Biochemist: The site on Rap guanine nucleotide exchange factor 1 (epac-1) from Caenorhabditis elegans mixes leucines with acidic side chains. How does a binder cover the greasy parts while leaving the charges satisfied?

The target sequence is: CGYSVMAGKAEKILEYVLETRIDALGDDISELDVFVEDFILTHDAFMPDNTVCNFLKSYYFRTPYRATRDSITDSCTEEVRCKRRVVQFVYVWCSLLRVNFFLNPVTNSFVEELFCHVIDDRKRLGGMEDILTRIGSIR

The starting minibinder, 100 residues long, is: DPFKLLRKARQYLSEGQHDRALDVLEKALSIDPDDPYVWYIMGWVYRKMGDLEKAAEHFERAVELAPDDELYLKFLARVYEELGRKEEAEKLYERARELE

Predicted complex (target, then binder):
């Protein structure tokens, strides 16, 4: 059955963006590539804003398990990495859409929700300081 | 309403209707010809269409209107690279780095 390839493809594309393109970007938006720009500017046709936000929330709360070969510290580092990827993606998203990002109640609400999650997670996770700074600069 | 026009342009872009997106963006420019964001989006559309010369022209206007916008400088620099204008691209990247 070929009818569901587009739906599965959208989530795989966003996951790829988070794990490869966003992760490689670092702190400087100047390294942004065409693939990420295309996704952000055109995703509405195949992945509505609320679907993107729901996936990002799910990804933000991932707790990767690596118990057999890694310390608990490594597990916490990977958890923070997932959170960093989401916040960085949202930073790029609002940077490209500017005022239109904030005039959209779905994406505007999501930023506020994400900010609250970052504040809560800072209470239990080390390494969240740069993430808190980044999400705060969006607001 | 320029925000409504911009939203409509994005809908056309998501549908691959570049010419219709440009028509709507032209209307947005008729309302506010000094909005660097509209010039920037038009530059991006022309780049997607493969018209690098027109992309450069529109990004140049965005940079002229917002000369301290790091993002617009980088978009213009990248188009200059694609056009083979490497020295001009490097000058723009340098300006962008100086802005943070």
């Amino acid at each position: 059955c070929g009818y569901s390839v587009m739906a599965g493809k959208a989530e795989k594309i966003l996951e790829y963006v988070l794990e490869t393109r966003i992760d490689a970007l670092g702190d400087d938006i100047s390294e942004l590539d065409v693939f990420v720009e295309d996704f952000i500017l055109t995703h509405d046709a195949f992945m509505p804003d609320n679907t993107v936000c729901n996936f990002l929330k799910s990804y933000y709360f991932r707790t990767p398990y690596r118990a057999t070969r890694d310390s608990i510290t490594d597990s916490c580092t990977e958890e923070v990495r997932c959170k960093r990827r989401v916040v960085q993606f949202v930073y790029v998203w609002c940077s490209l859409l500017r005022v239109n990002f904030f005039l959209n109640p779905v994406t505007n609400s999501f930023v506020e929700e994400l900010f609250c999650h970052v504040i809560d997670d800072r209470k239990r996770l080390g390494g969240m300081e740069d993430i808190l700074t980044r999400i705060g600069s969006i607001r | 309403d320029p925000f409504k026009l911009l939203r409509k342009a994005r809908q056309y872009l998501s549908e691959g209707q570049h010419d219709r997106a440009l028509d709507v963006l032209e209307k947005a420019l008729s309302i506010d010809p000094d909005d660097p964001y509209v010039w920037y989006i038009m530059g991006w559309v022309y780049r997607k269409m493969g018209d690098l010369e027109k992309a450069a022209e529109h990004f140049e206007r965005a940079v002229e209107l917002a000369p301290d916008d790091e993002l617009y400088l980088k978009f213009l620099a990248r188009v200059y690279e694609e056009l083979g204008r490497k020295e001009e691209a490097e000058k723009l990247y340098e300006r962008a780095r100086e802005l943070e």

Structural biologist: All structures and binding effects here are computed predictions, not laboratory measurements. Initially, binder helix 1 lies against target T42, A45, L97 and L103. Helix 3 covers target D38 and L41, while helix 5 reaches target S30, E37 and L96. Each step modifies the best binder so far, which we call the reference.

Biochemist: What happens with I41→F and F75→W together?

Structural biologist: Predicted affinity probably decreases, so the starting design remains the reference. Binder I41 has no stable contact, while F75 rests against target E37 and L96. The variant cannot be placed reliably, so contacts offer no explanation.

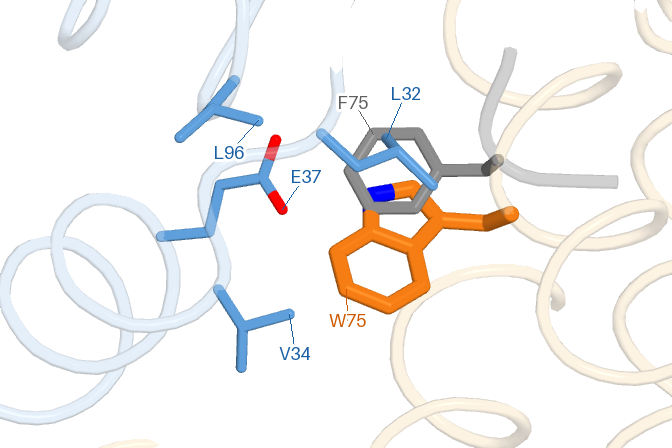
F75→W near target L32, V34, E37 and L96, with the old side chain gray, the new one orange and target residues blue. In every panel, a dashed line is a polar contact in that particular model; the text follows the consensus of the predictions, so the two can differ.

Biochemist: What about R7→Q in helix 1?

Structural biologist: Predicted affinity increases greatly, making this the reference. Neither side chain holds a steady contact with the target. Binder Y72 newly meets target R98, but the contacts hardly explain so large a gain.

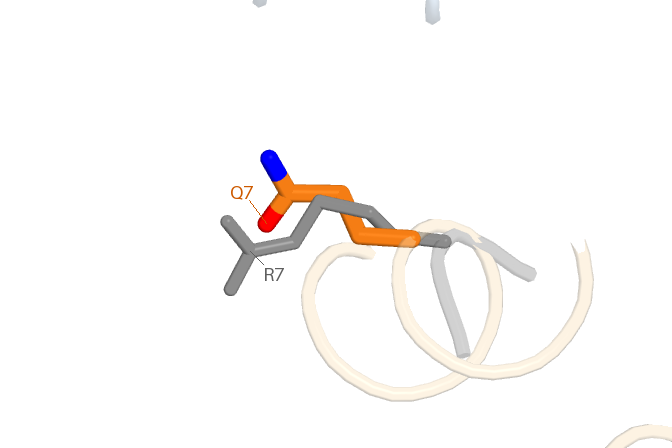
R7→Q, with no target residue close enough to draw.

Biochemist: And S14→L, further along that helix?

Structural biologist: It is predicted to impair binding severely and is dropped. Serine sits against target T42 and A45, whereas leucine meets A45 and F46. Other contacts rearrange, and binder F3 loses target L103. The larger side chain may push the helix out of position.

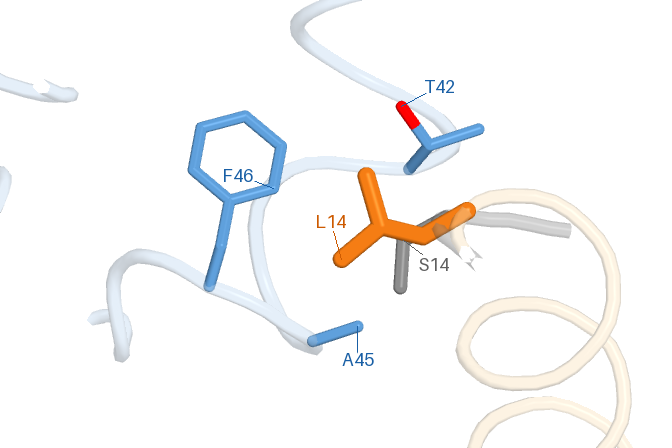
S14→L near target T42, A45 and F46, with the old binder laid onto the new pose.

Biochemist: What does I41→F do alone?

Structural biologist: Predicted affinity increases, and the change is kept. On helix 3, isoleucine only grazes target L41, while phenylalanine settles against it, as does binder L13. Better burial of that leucine plausibly outweighs the lost salt bridge between binder K48 and target D38. This casts suspicion on F75→W in the first step, although the background differs.

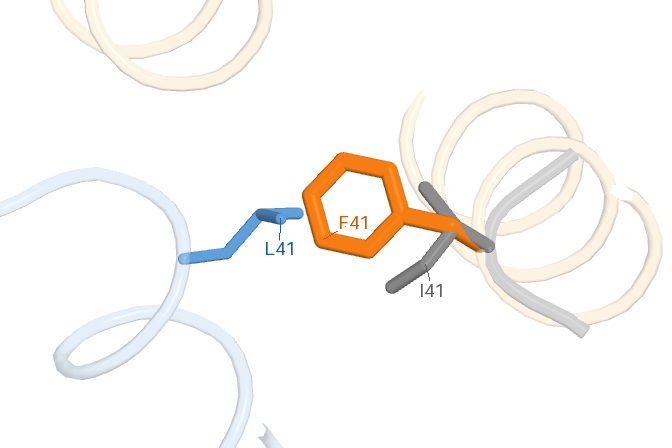
I41→F beside target L41.

Biochemist: How do Q7→R and K74→R fare?

Structural biologist: Predicted affinity decreases sharply, so the reference stands. Binder K74, on helix 5, hydrogen-bonds to the side chain and backbone of target S30 and leans on L32. Arginine there merely rests against S30. Position 7 trades a glancing contact with target N104 for one with D44. The lost hydrogen bonds may matter, but this step cannot separate the changes.

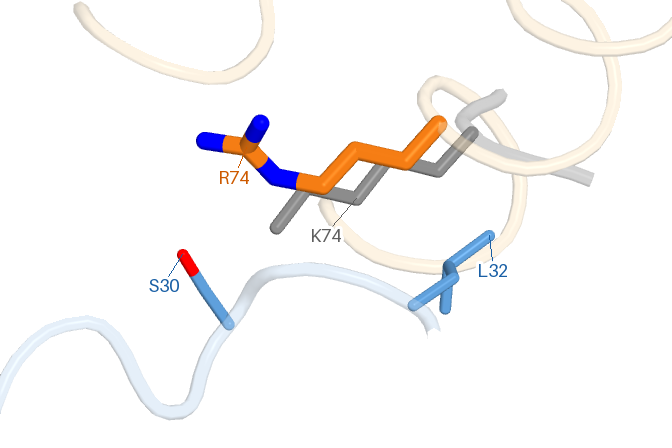
K74→R beside target S30 and L32.

Biochemist: Suppose Q7→R comes with E70→S instead.

Structural biologist: Predicted affinity is essentially unchanged, and neither is kept. Binder R7 now forms salt bridges with target D44 and D49, while position 70, on helix 5, has no lasting contact either way. Arginine at 7 seems tolerable here, which points toward K74→R as the previous problem.

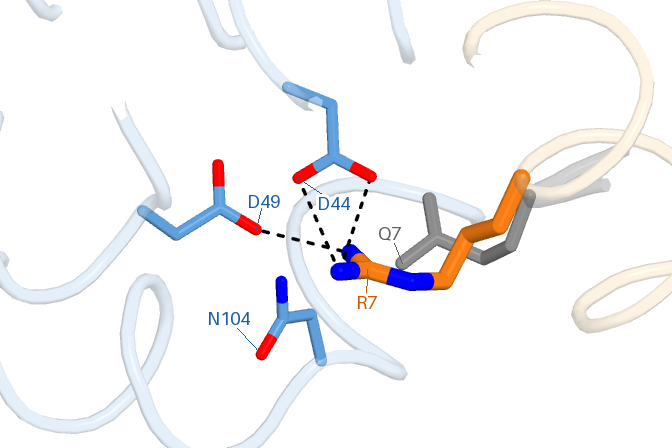
Q7→R among target D44, D49 and N104.

Biochemist: What about an aromatic ring there, Q7→Y?

Structural biologist: Predicted binding stays about level, so glutamine remains. It brushes target N104, and tyrosine only brushes N100, so the ring apparently finds little to cover.

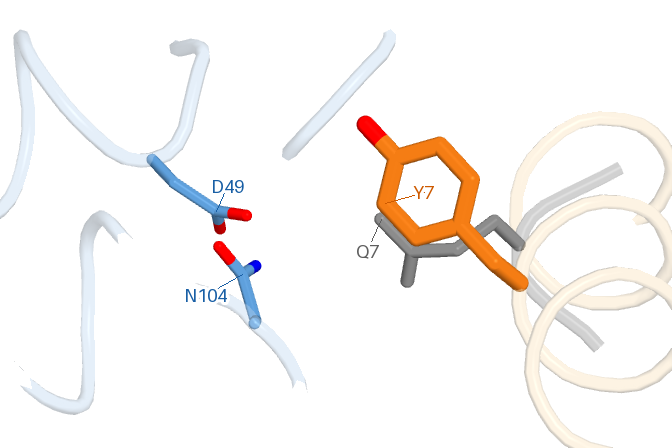
Q7→Y near target D49 and N104.

Biochemist: And Q7→R with L13→M?

Structural biologist: The pair is predicted to impair binding and is discarded. Binder R7 again pairs with target D44 and D49. However, binder L13 on helix 1 covers target L41, whereas methionine leaves it and only skims T42. Binder Y37 and Y40 also lose hydrogen bonds to the target backbone. Methionine is the likelier cause, perhaps because branched leucine fits better.

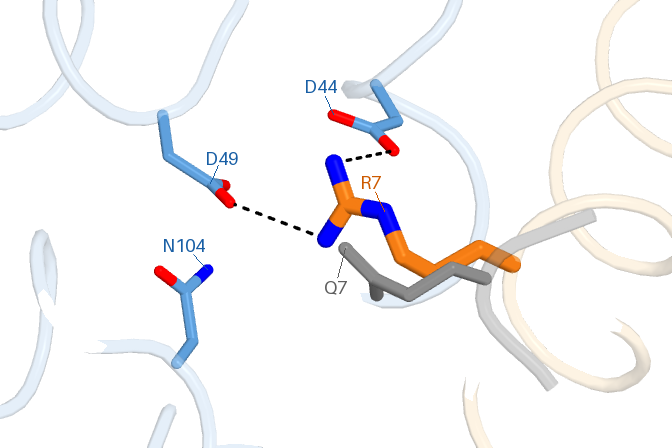
Q7→R with target D44, D49 and N104.

Biochemist: What comes of combining Q7→R, Y40→W, W44→Y and K48→R?

Structural biologist: Predicted affinity increases slightly, and all four enter the reference. Binder R7 bridges to target D44 and D49. On helix 3, W40 exchanges tyrosine's hydrogen bond to the target L96 backbone for nonpolar contact with L41 and L96. Binder Y44 retains tryptophan's contacts with target E37 and L41, gives up L96, and hydrogen-bonds to D38. Position 48 moves from touching target T42 to a salt bridge with D38. Rings over leucines and donors beside acids make chemical sense, but no single change can take the credit.

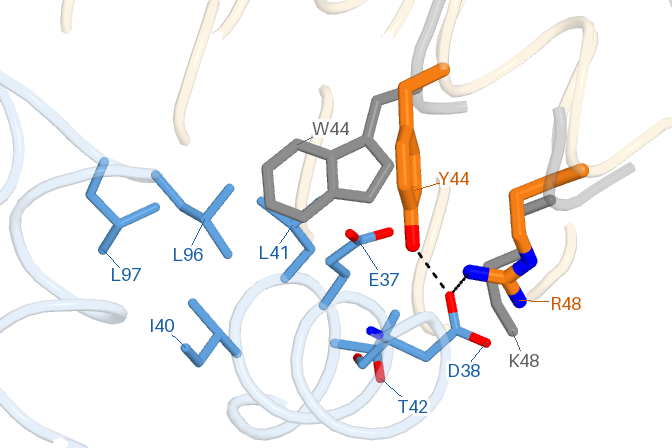
W44→Y and K48→R with target residues including E37, D38, L41 and T42.

Biochemist: How about Y44→W, E94→R and E100→K?

Structural biologist: There is little change in predicted affinity, so the reference holds. Binder W44 hydrogen-bonds to target E37 instead of D38, and position 94, on helix 6, stays unengaged. At the binder's tail, K100 replaces a like-charge encounter with target D28 by a salt bridge. That looks attractive, yet the combination shows no net benefit.

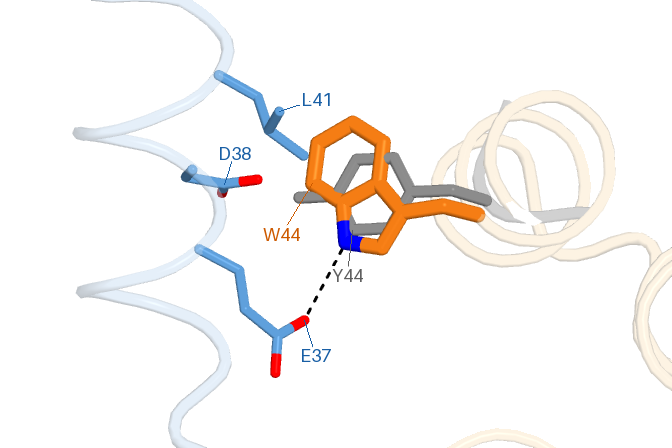
Y44→W beside target E37, D38 and L41.

Biochemist: What does R10→L do in helix 1?

Structural biologist: Predicted affinity holds roughly steady, and arginine stays. Leucine preserves contact with target L97 but loses the salt bridge to D44 and the hydrogen bond to the I40 backbone. A new bridge from binder R47 to target D38 may compensate.

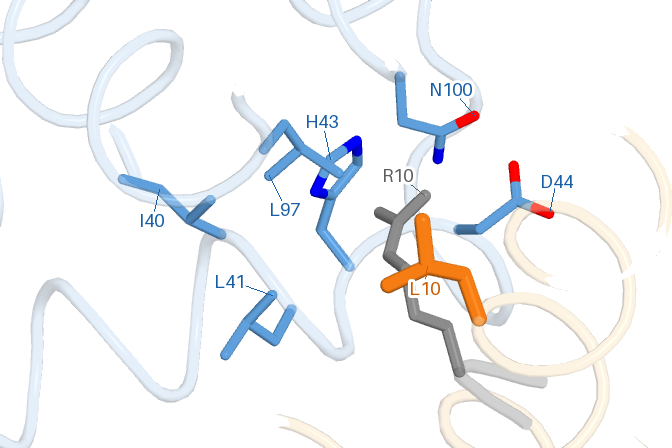
R10→L with target residues including I40, D44 and L97.

Biochemist: And S14→G?

Structural biologist: This change is predicted to improve binding and joins the reference. Serine presses against target T42, while glycine only grazes T42 and A45. Binder F3 gains target N104, and binder R10 gains target L41. Together with the leucine result, this suggests that less bulk lets the helix seat better.

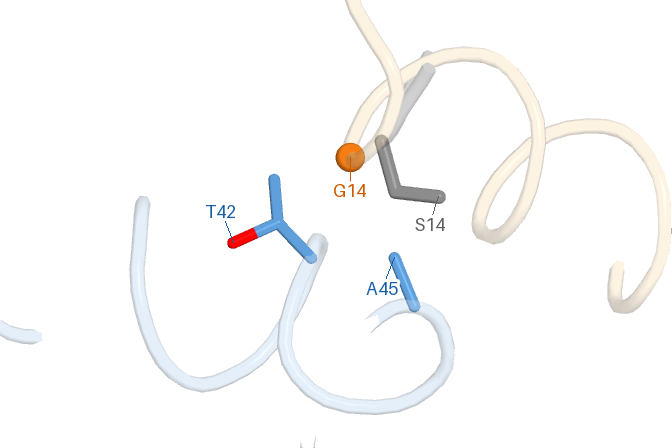
S14→G beside target T42 and A45.

Biochemist: What follows from R7→H, W40→Y and L71→Y?

Structural biologist: A large decrease in predicted affinity, so none is retained. Binder H7 hydrogen-bonds to target D44, replacing arginine's bridge to D49. Binder Y40 hydrogen-bonds to target E37 but gives up L41 and L96. On helix 5, position 71 shifts from target L96 and R98 to S30 and S95. Lost leucine coverage is a plausible cause, though the changes are not tested separately.

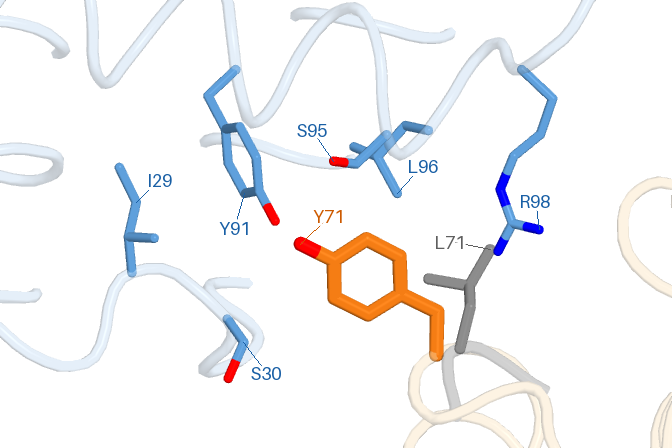
L71→Y with target residues including S30, S95, L96 and R98.

Biochemist: What about L6→W with E94→R and E100→K?

Structural biologist: Predicted binding is much the same, leaving the reference in place. On helix 1, L6 scarcely reaches target N100, whereas tryptophan lies against L97 and N100. Binder K100 adds a bridge to target D28, and position 94 again finds no partner. Meanwhile, binder R10 loses target L97 and binder W40 loses target L96, so gains and losses may cancel.

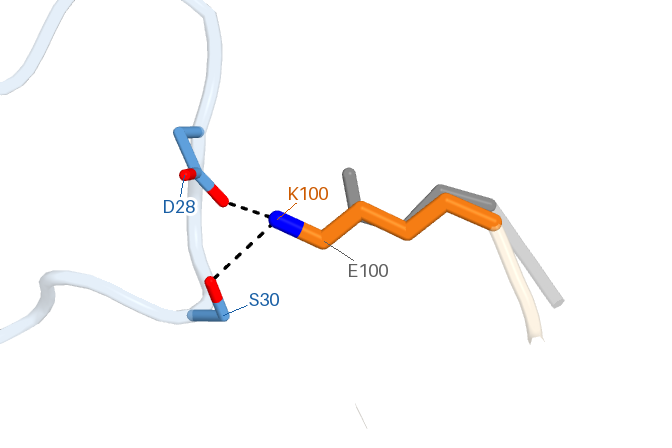
E100→K beside target D28 and S30.

Biochemist: And F3→M with Y37→Q?

Structural biologist: Predicted affinity barely moves, and neither is adopted. On helix 1, methionine covers target N100, L103 and N104 just as phenylalanine does. On helix 3, glutamine still lies against target R98 but loses tyrosine's nonpolar contacts with L96 and L97, and its hydrogen bond shifts from the backbone of L96 to that of L97.

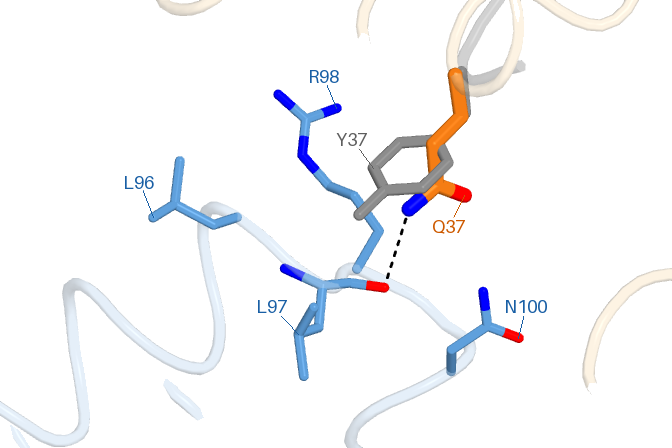
Y37→Q near target L96, L97, R98 and N100.

Biochemist: Which design comes out best overall?

Structural biologist: The one carrying S14→G, Y40→W, I41→F, W44→Y and K48→R, with position 7 back at arginine. Its predicted affinity is far above the starting design's, and its interface is modelled with confidence.

Its sequence is: DPFKLLRKARQYLGEGQHDRALDVLEKALSIDPDDPYVWWFMGYVYRRMGDLEKAAEHFERAVELAPDDELYLKFLARVYEELGRKEEAEKLYERARELE

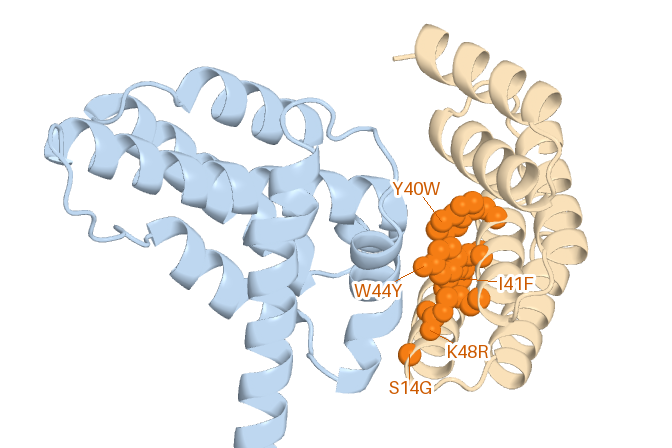
The whole final complex, with the target pale blue, the binder pale orange and side chains that differ from the start as orange spheres.

Biochemist: So what does this target want from a binder?

Structural biologist: The predictions favor hydrophobic cover over target L41, L96 and L97, supplied by binder Y37, W40, F41, L71 and F75. Of these, only F41 shows a benefit in isolation. They also favor minimal bulk at binder position 14, and probably leucine at 13.

Around that core, the preferred design offers hydrogen-bond donors and positive charges: binder Y44 to target D38, K74 to target S30, and R78 to target E37. Binder D69 supplies an acid for target R98. Binder positions 3, 10 and 37 tolerate the alternatives tried, position 7 depends on context, and extra salt bridges bring no dependable gain.

The predictions argue against leucine at 14 and, less certainly, against tryptophan at 75, arginine at 74, and combinations that pull binder positions 40 and 71 away from the target's leucines.